Point mutations in an antibody Fv modelled against an archaeal DUF4258 protein

The starting design was an antibody Fv that used loops from both chains to grip a DUF4258 domain-containing protein from Archaea. Structures and changes in binding were all predicted by computation, and none was checked by experiment.

Target sequence: MDILNKIKSAIIKGNINITDHADTRIVEWDISDDELYDSVLNGQVIEEYTDDKPFPSCLIYGMSNNKYIHSVWAYSEEQDIAVVITVYIPDKNKWIDYKIRK

Starting design: VH: QVQLVQSGAEVKKPGSSVKVSCKTSGGKSKFQTRNWVRQAPGQGPEWMGRVIPIFGVPNYAQKFQGRITITADKSTSTAYMELSSLTSEDTAIYYCARVRQLSSPQRFDYWGQGTLVTVSS VL: QSVLTQPPSASGTPGQRVTISCSGSSSIFEFSPVNWYQHLPGTAPKLLMSSYTPATSGVPARFSGSKSGTSASLAISGLRSEDEADYYCASKDLGLNEGVFGGGTKLTVL

Numbering runs sequentially along each chain. Binder residues are marked heavy or light, and all others belong to the target.

Heavy CDR-H1 lay along the target helix bearing D34, Y37, D38 and L41, while CDR-H2 covered I11 to G14. CDR-H3 reached I16, D23, D33 and Y37. The light chain met the stretch from N15 to D23 and a largely hydrophobic patch of P54, F55, I81 and V83. Each candidate was built from, and compared with, the best design so far, called the template.

The first candidate changed heavy F to Y at position 31, in CDR-H1. The phenylalanine had rested against target D34, Y37, D38 and L41, with a backbone hydrogen bond to D34. With tyrosine in place, predicted binding rose, and this became the template. The ring kept all four neighbors, and a hydrogen bond to D38 replaced the one to D34. The hydroxyl probably satisfied the acidic edge of the site while preserving aromatic packing.

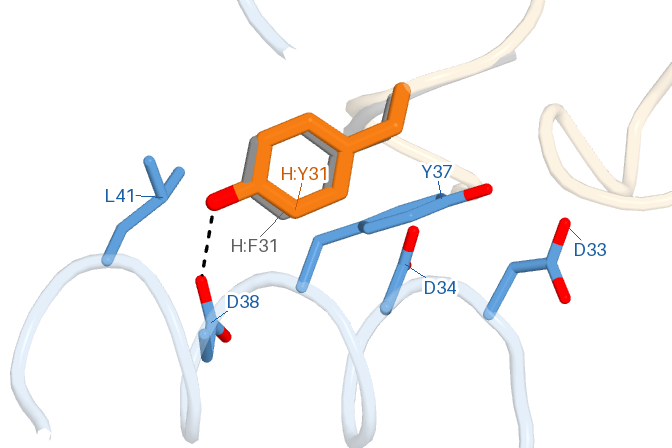
Heavy F to Y at position 31 near target D34, Y37, D38 and L41, with the old side chain gray, the new one orange and target residues blue. The close-ups each come from a single predicted structure, whose polar contacts are dashed; the text counts only contacts that most of the models share.

The next candidate combined heavy S to R at position 103 with light P to R at position 33. The serine had touched target I18 and hydrogen-bonded through its backbone to Y37, and the proline had lain against I18 and D23. This variant was a weaker predicted binder than the template. Heavy R103 formed salt bridges with D23 and D33, and light R33 with D20 and D23. However, backbone hydrogen bonds from heavy Q101 to D33 and light F31 to I18 disappeared, suggesting that the long side chains disturbed their neighbors.

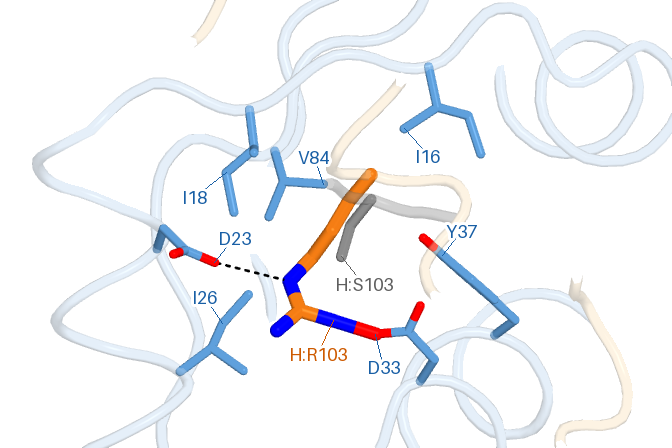
Heavy S to R at position 103, one of the paired mutations, near target I18, D23, D33 and Y37.

Heavy S to R at position 103 was then tested alone, replacing the same CDR-H3 serine beside target I18 and Y37. It yielded a looser binder in the model. The arginine again paired with D23 and D33 and touched I18 and I26, while light K67 lost its packing against D20. The cost of burying a bulky, charged group may have outweighed the salt bridges.

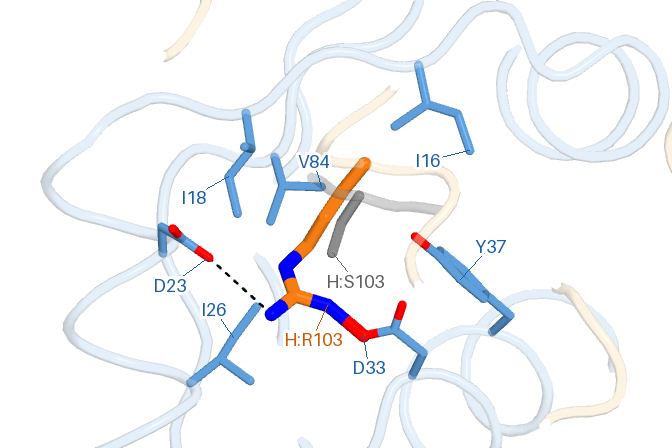
Heavy S to R at position 103 among target I18, D23, I26, D33 and Y37.

Heavy S to I at position 103 was paired with light S to K at position 32, where the serine had only grazed target N17, I18 and D20. The variant was predicted to bind worse. The isoleucine contacted I16, I18, L36 and Y37 without the hydrogen bond to Y37, and the lysine leaned on N17. Heavy L102 lost I16, and light F31 lost F55 and its backbone bond to I18. Crowding was plausible, although neither mutation was isolated.

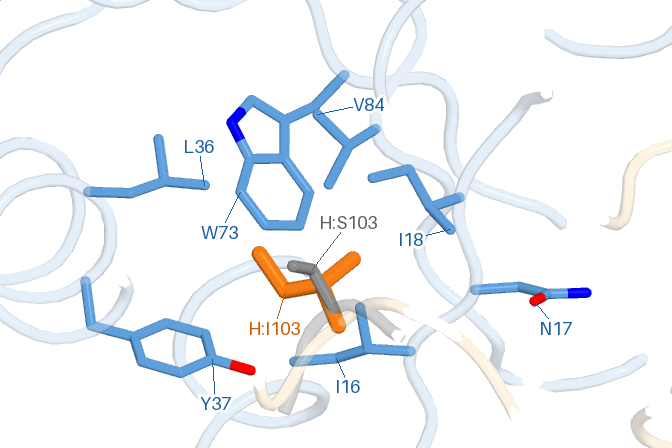
Heavy S to I at position 103 near target I16, I18, L36 and Y37.

In CDR-H2, heavy F to M at position 55 replaced a ring that had sat against target I11 and I12. With methionine in place, predicted binding fell sharply. The complex could not be modelled reliably, so no new contacts could be assigned. Flexible methionine may have been a poor substitute for a broad, rigid ring on these isoleucines.

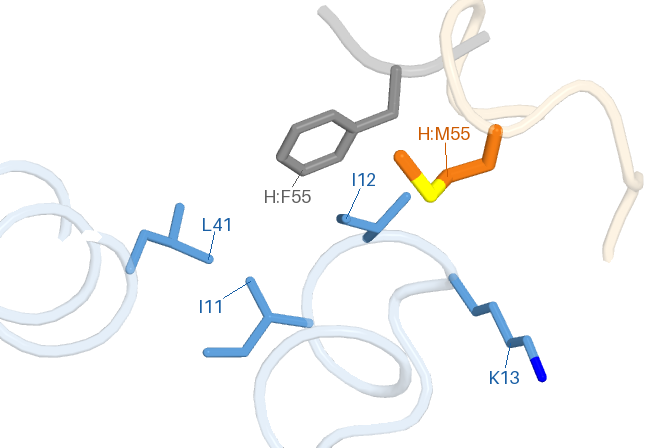
Heavy F to M at position 55 near target I11 and I12, with the variant overlaid on the earlier design's pose.

Another candidate joined heavy S to A at position 104 with light L to F at position 94. The serine had hydrogen-bonded to target D23, and the CDR-L3 leucine had touched N17, F55, Q79 and I81. This variant was a stronger predicted binder and became the template. The phenylalanine kept those partners and added S76, while the alanine merely brushed I18. Light F31 and K92 gained packing against N17, although backbone bonds to D33 and I18 were lost. Fuller coverage of the hydrophobic patch may have helped, but the two contributions could not be separated.

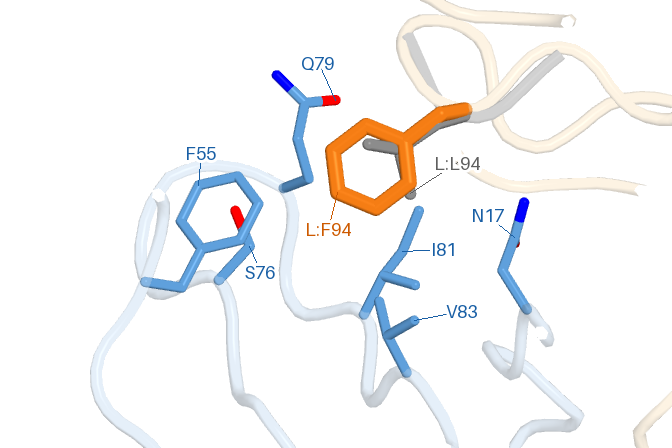
Light L to F at position 94 among target N17, F55, S76, Q79 and I81.

Heavy Q to S at position 101 shortened a CDR-H3 residue lying against target D33. It yielded a binder computed to be about equivalent to the template, and was not retained. The serine kept the contact and added a hydrogen bond to D33, so either polar side chain apparently sufficed.

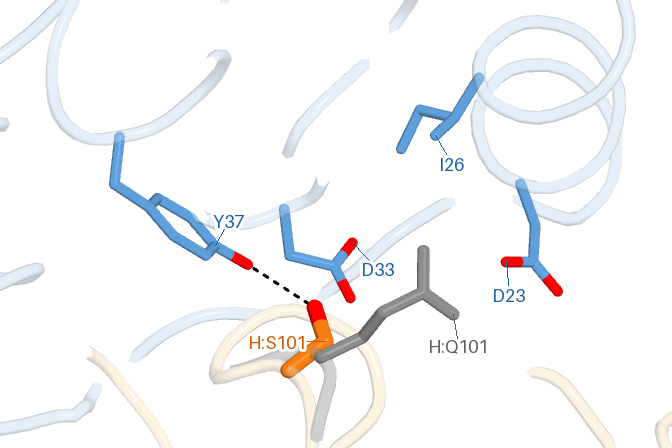
Heavy Q to S at position 101 near target D33 and Y37.

Heavy Q to S at position 101 was next combined with light N to K at position 97, whose asparagine had hydrogen-bonded to target N15 and touched I81. The variant was predicted to bind about as well, and the template stood. The lysine lay against N15 and I81 and bonded to the Q79 backbone. The serine bonded to D33 and Y37, and heavy R100 gained a salt bridge with D33, while light K92 lost packing against N17. These exchanges seemed to balance.

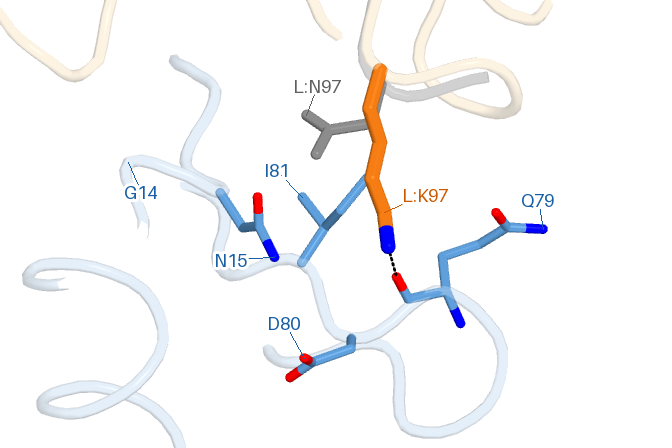
Light N to K at position 97 near target N15, Q79 and I81.

Light N to M at position 97 replaced the same asparagine beside target N15 and I81. With methionine in place, predicted binding fell. It touched both residues but made no hydrogen bond. Light F31 and K92 also lost interactions with N17, although light S32 gained one. Since lysine had been tolerated, the position probably needed a hydrogen-bonding group more than a particular length.

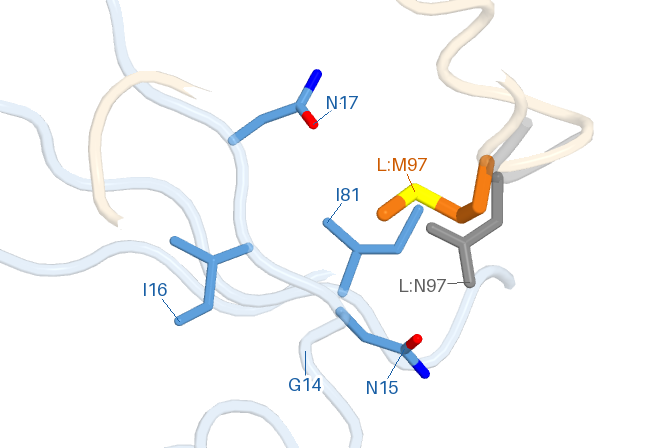
Light N to M at position 97 near target N15, N17 and I81.

Heavy Y to D at position 31 was combined with light G to A at position 95. The tyrosine had engaged target D34, Y37, D38 and L41, whereas the glycine had only skimmed Q79. This variant was a far weaker predicted binder. The aspartate held no stable contact, heavy S29 and K30 lost their bonds to D34 and D38, and the alanine still skimmed Q79. Loss of the ring and repulsion from the acidic helix were the likely causes, though the aspartate was not tested alone.

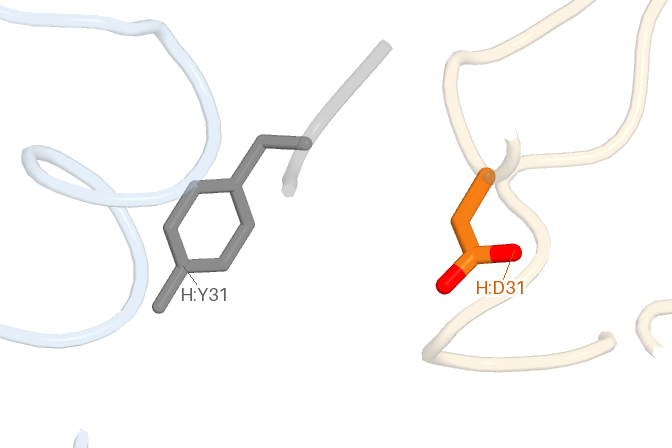
Heavy Y to D at position 31, with the old binder overlaid on the new pose and no target residue close enough to draw.

Heavy S to E at position 29 replaced a CDR-H1 serine hydrogen-bonded to target D34. The resulting binder was comparable to the template in the predictions and was not kept. The glutamate made only marginal contact with D34, while light F31 regained its backbone bond to I18. The serine's bond appeared dispensable.

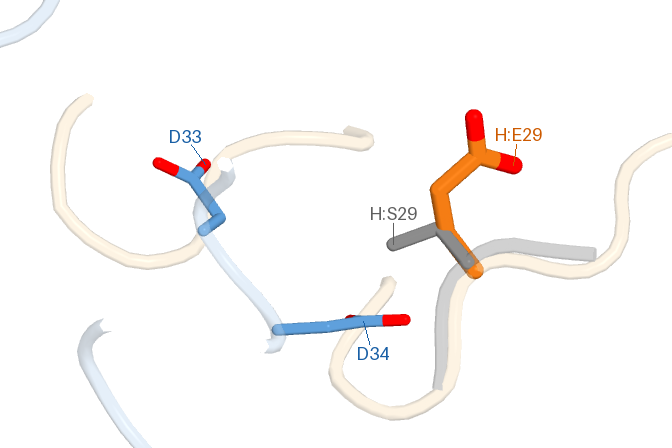
Heavy S to E at position 29 near target D33 and D34.

Light S to R at position 50, in the framework, was paired with light S to P at position 51, in CDR-L2. The former serine had grazed target D23, and the latter had hydrogen-bonded to D20. The variant was predicted to bind about as well, leaving the template unchanged. The arginine formed a salt bridge with D23 and bonded to its backbone, while the proline gave up the D20 bond. Gain and loss may have cancelled.

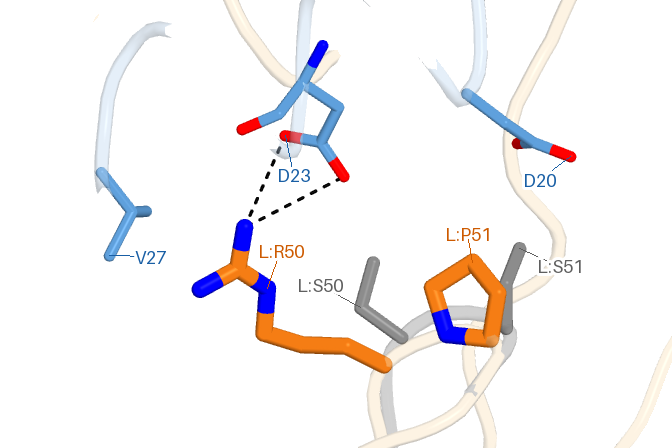
Light S to R at position 50 and S to P at position 51 near target D20, D23 and V27.

Heavy A to F at position 104 enlarged a residue that had just brushed target I18. With phenylalanine in place, predicted binding stayed level, and the alanine was kept. The ring reached I16, I18, Y37 and V84, so the contacts did not explain the lack of improvement.

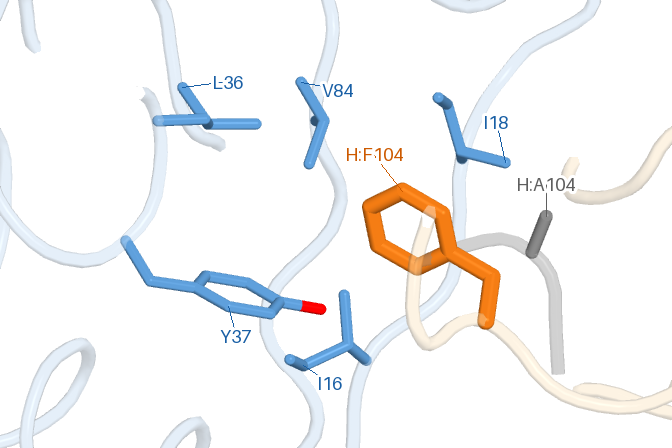
Heavy A to F at position 104 among target I16, I18, Y37 and V84.

Heavy S to I at position 103 was combined with light N to L at position 97, replacing residues hydrogen-bonded to target Y37 and N15, respectively. This variant was a weaker predicted binder than the template. The isoleucine touched I16, I18 and Y37, and the leucine touched N15 and I81, but both hydrogen bonds vanished. Heavy F55 also lost I11. Nonpolar packing apparently failed to make up the difference, consistent with earlier results at both positions.

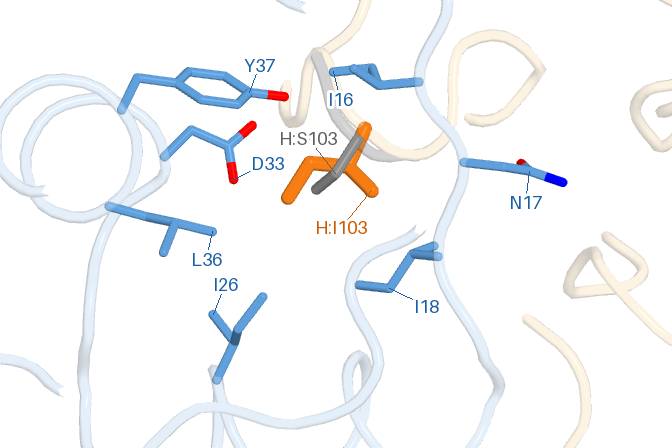
Heavy S to I at position 103 near target I16, I18 and Y37.

Heavy Q to Y at position 32 altered a CDR-H1 residue with no persistent target contact. It yielded a binder of about the same predicted strength and was not adopted. The tyrosine also stayed clear of the target, which probably accounted for the neutral result.

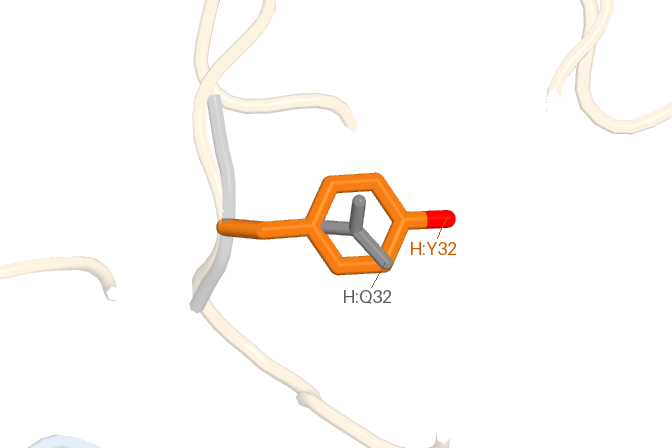
Heavy Q to Y at position 32, with no target residue close enough to draw.

Heavy I to D at position 52 changed a CDR-H2 residue in light contact with target I11, I12, K13 and G14. The variant was predicted to bind worse. The aspartate only grazed I12, and heavy F55 lost its contact with I11. The isoleucine may have supported that ring, with a charge poorly suited to the hydrophobic surroundings.

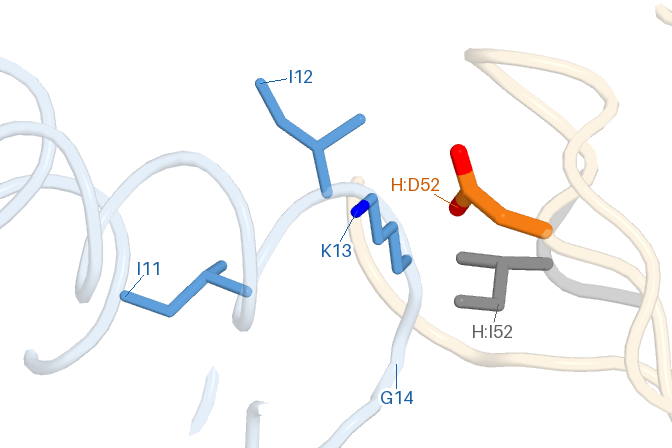
Heavy I to D at position 52 near target I11, I12, K13 and G14.

The best design overall carried heavy F to Y at position 31, heavy S to A at position 104 and light L to F at position 94. It was predicted to bind better than the starting design, with moderate confidence in the modelled interface.

Final design: VH: QVQLVQSGAEVKKPGSSVKVSCKTSGGKSKYQTRNWVRQAPGQGPEWMGRVIPIFGVPNYAQKFQGRITITADKSTSTAYMELSSLTSEDTAIYYCARVRQLSAPQRFDYWGQGTLVTVSS VL: QSVLTQPPSASGTPGQRVTISCSGSSSIFEFSPVNWYQHLPGTAPKLLMSSYTPATSGVPARFSGSKSGTSASLAISGLRSEDEADYYCASKDFGLNEGVFGGGTKLTVL

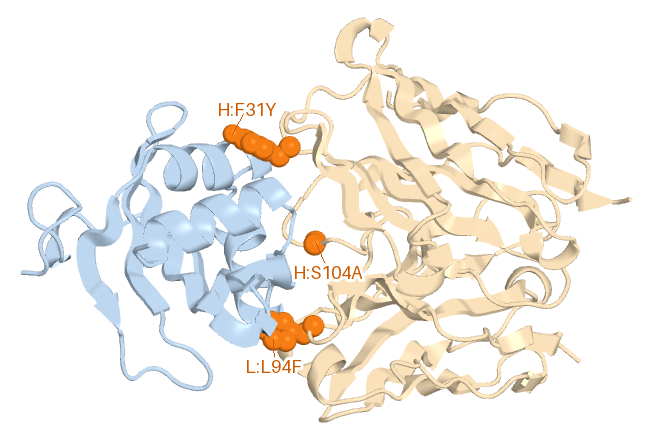
The whole final complex, with the target pale blue, the binder pale orange and side chains that differ from the start as orange spheres.

The predictions favored aromatic anchors joined by polar contacts. Heavy position 31 preferred tyrosine against the target's D34 to L41 helix, and heavy position 55 preferred phenylalanine over I11 and I12, with isoleucine at heavy position 52. Phenylalanine at light position 94, facing F55 and I81, was favored together with alanine at heavy position 104. Heavy position 103 did best as a small serine bonded to Y37, and light position 97 as a hydrogen-bond donor near N15. Heavy positions 29, 32, 101 and 104 tolerated the alternatives tried on their templates.

The predictions argued against aspartate at heavy positions 31 and 52, methionine at heavy position 55, bulk at heavy position 103 and nonpolar residues at light position 97. Although the target offered several acidic residues, no candidate that added an arginine to pair with them improved predicted binding.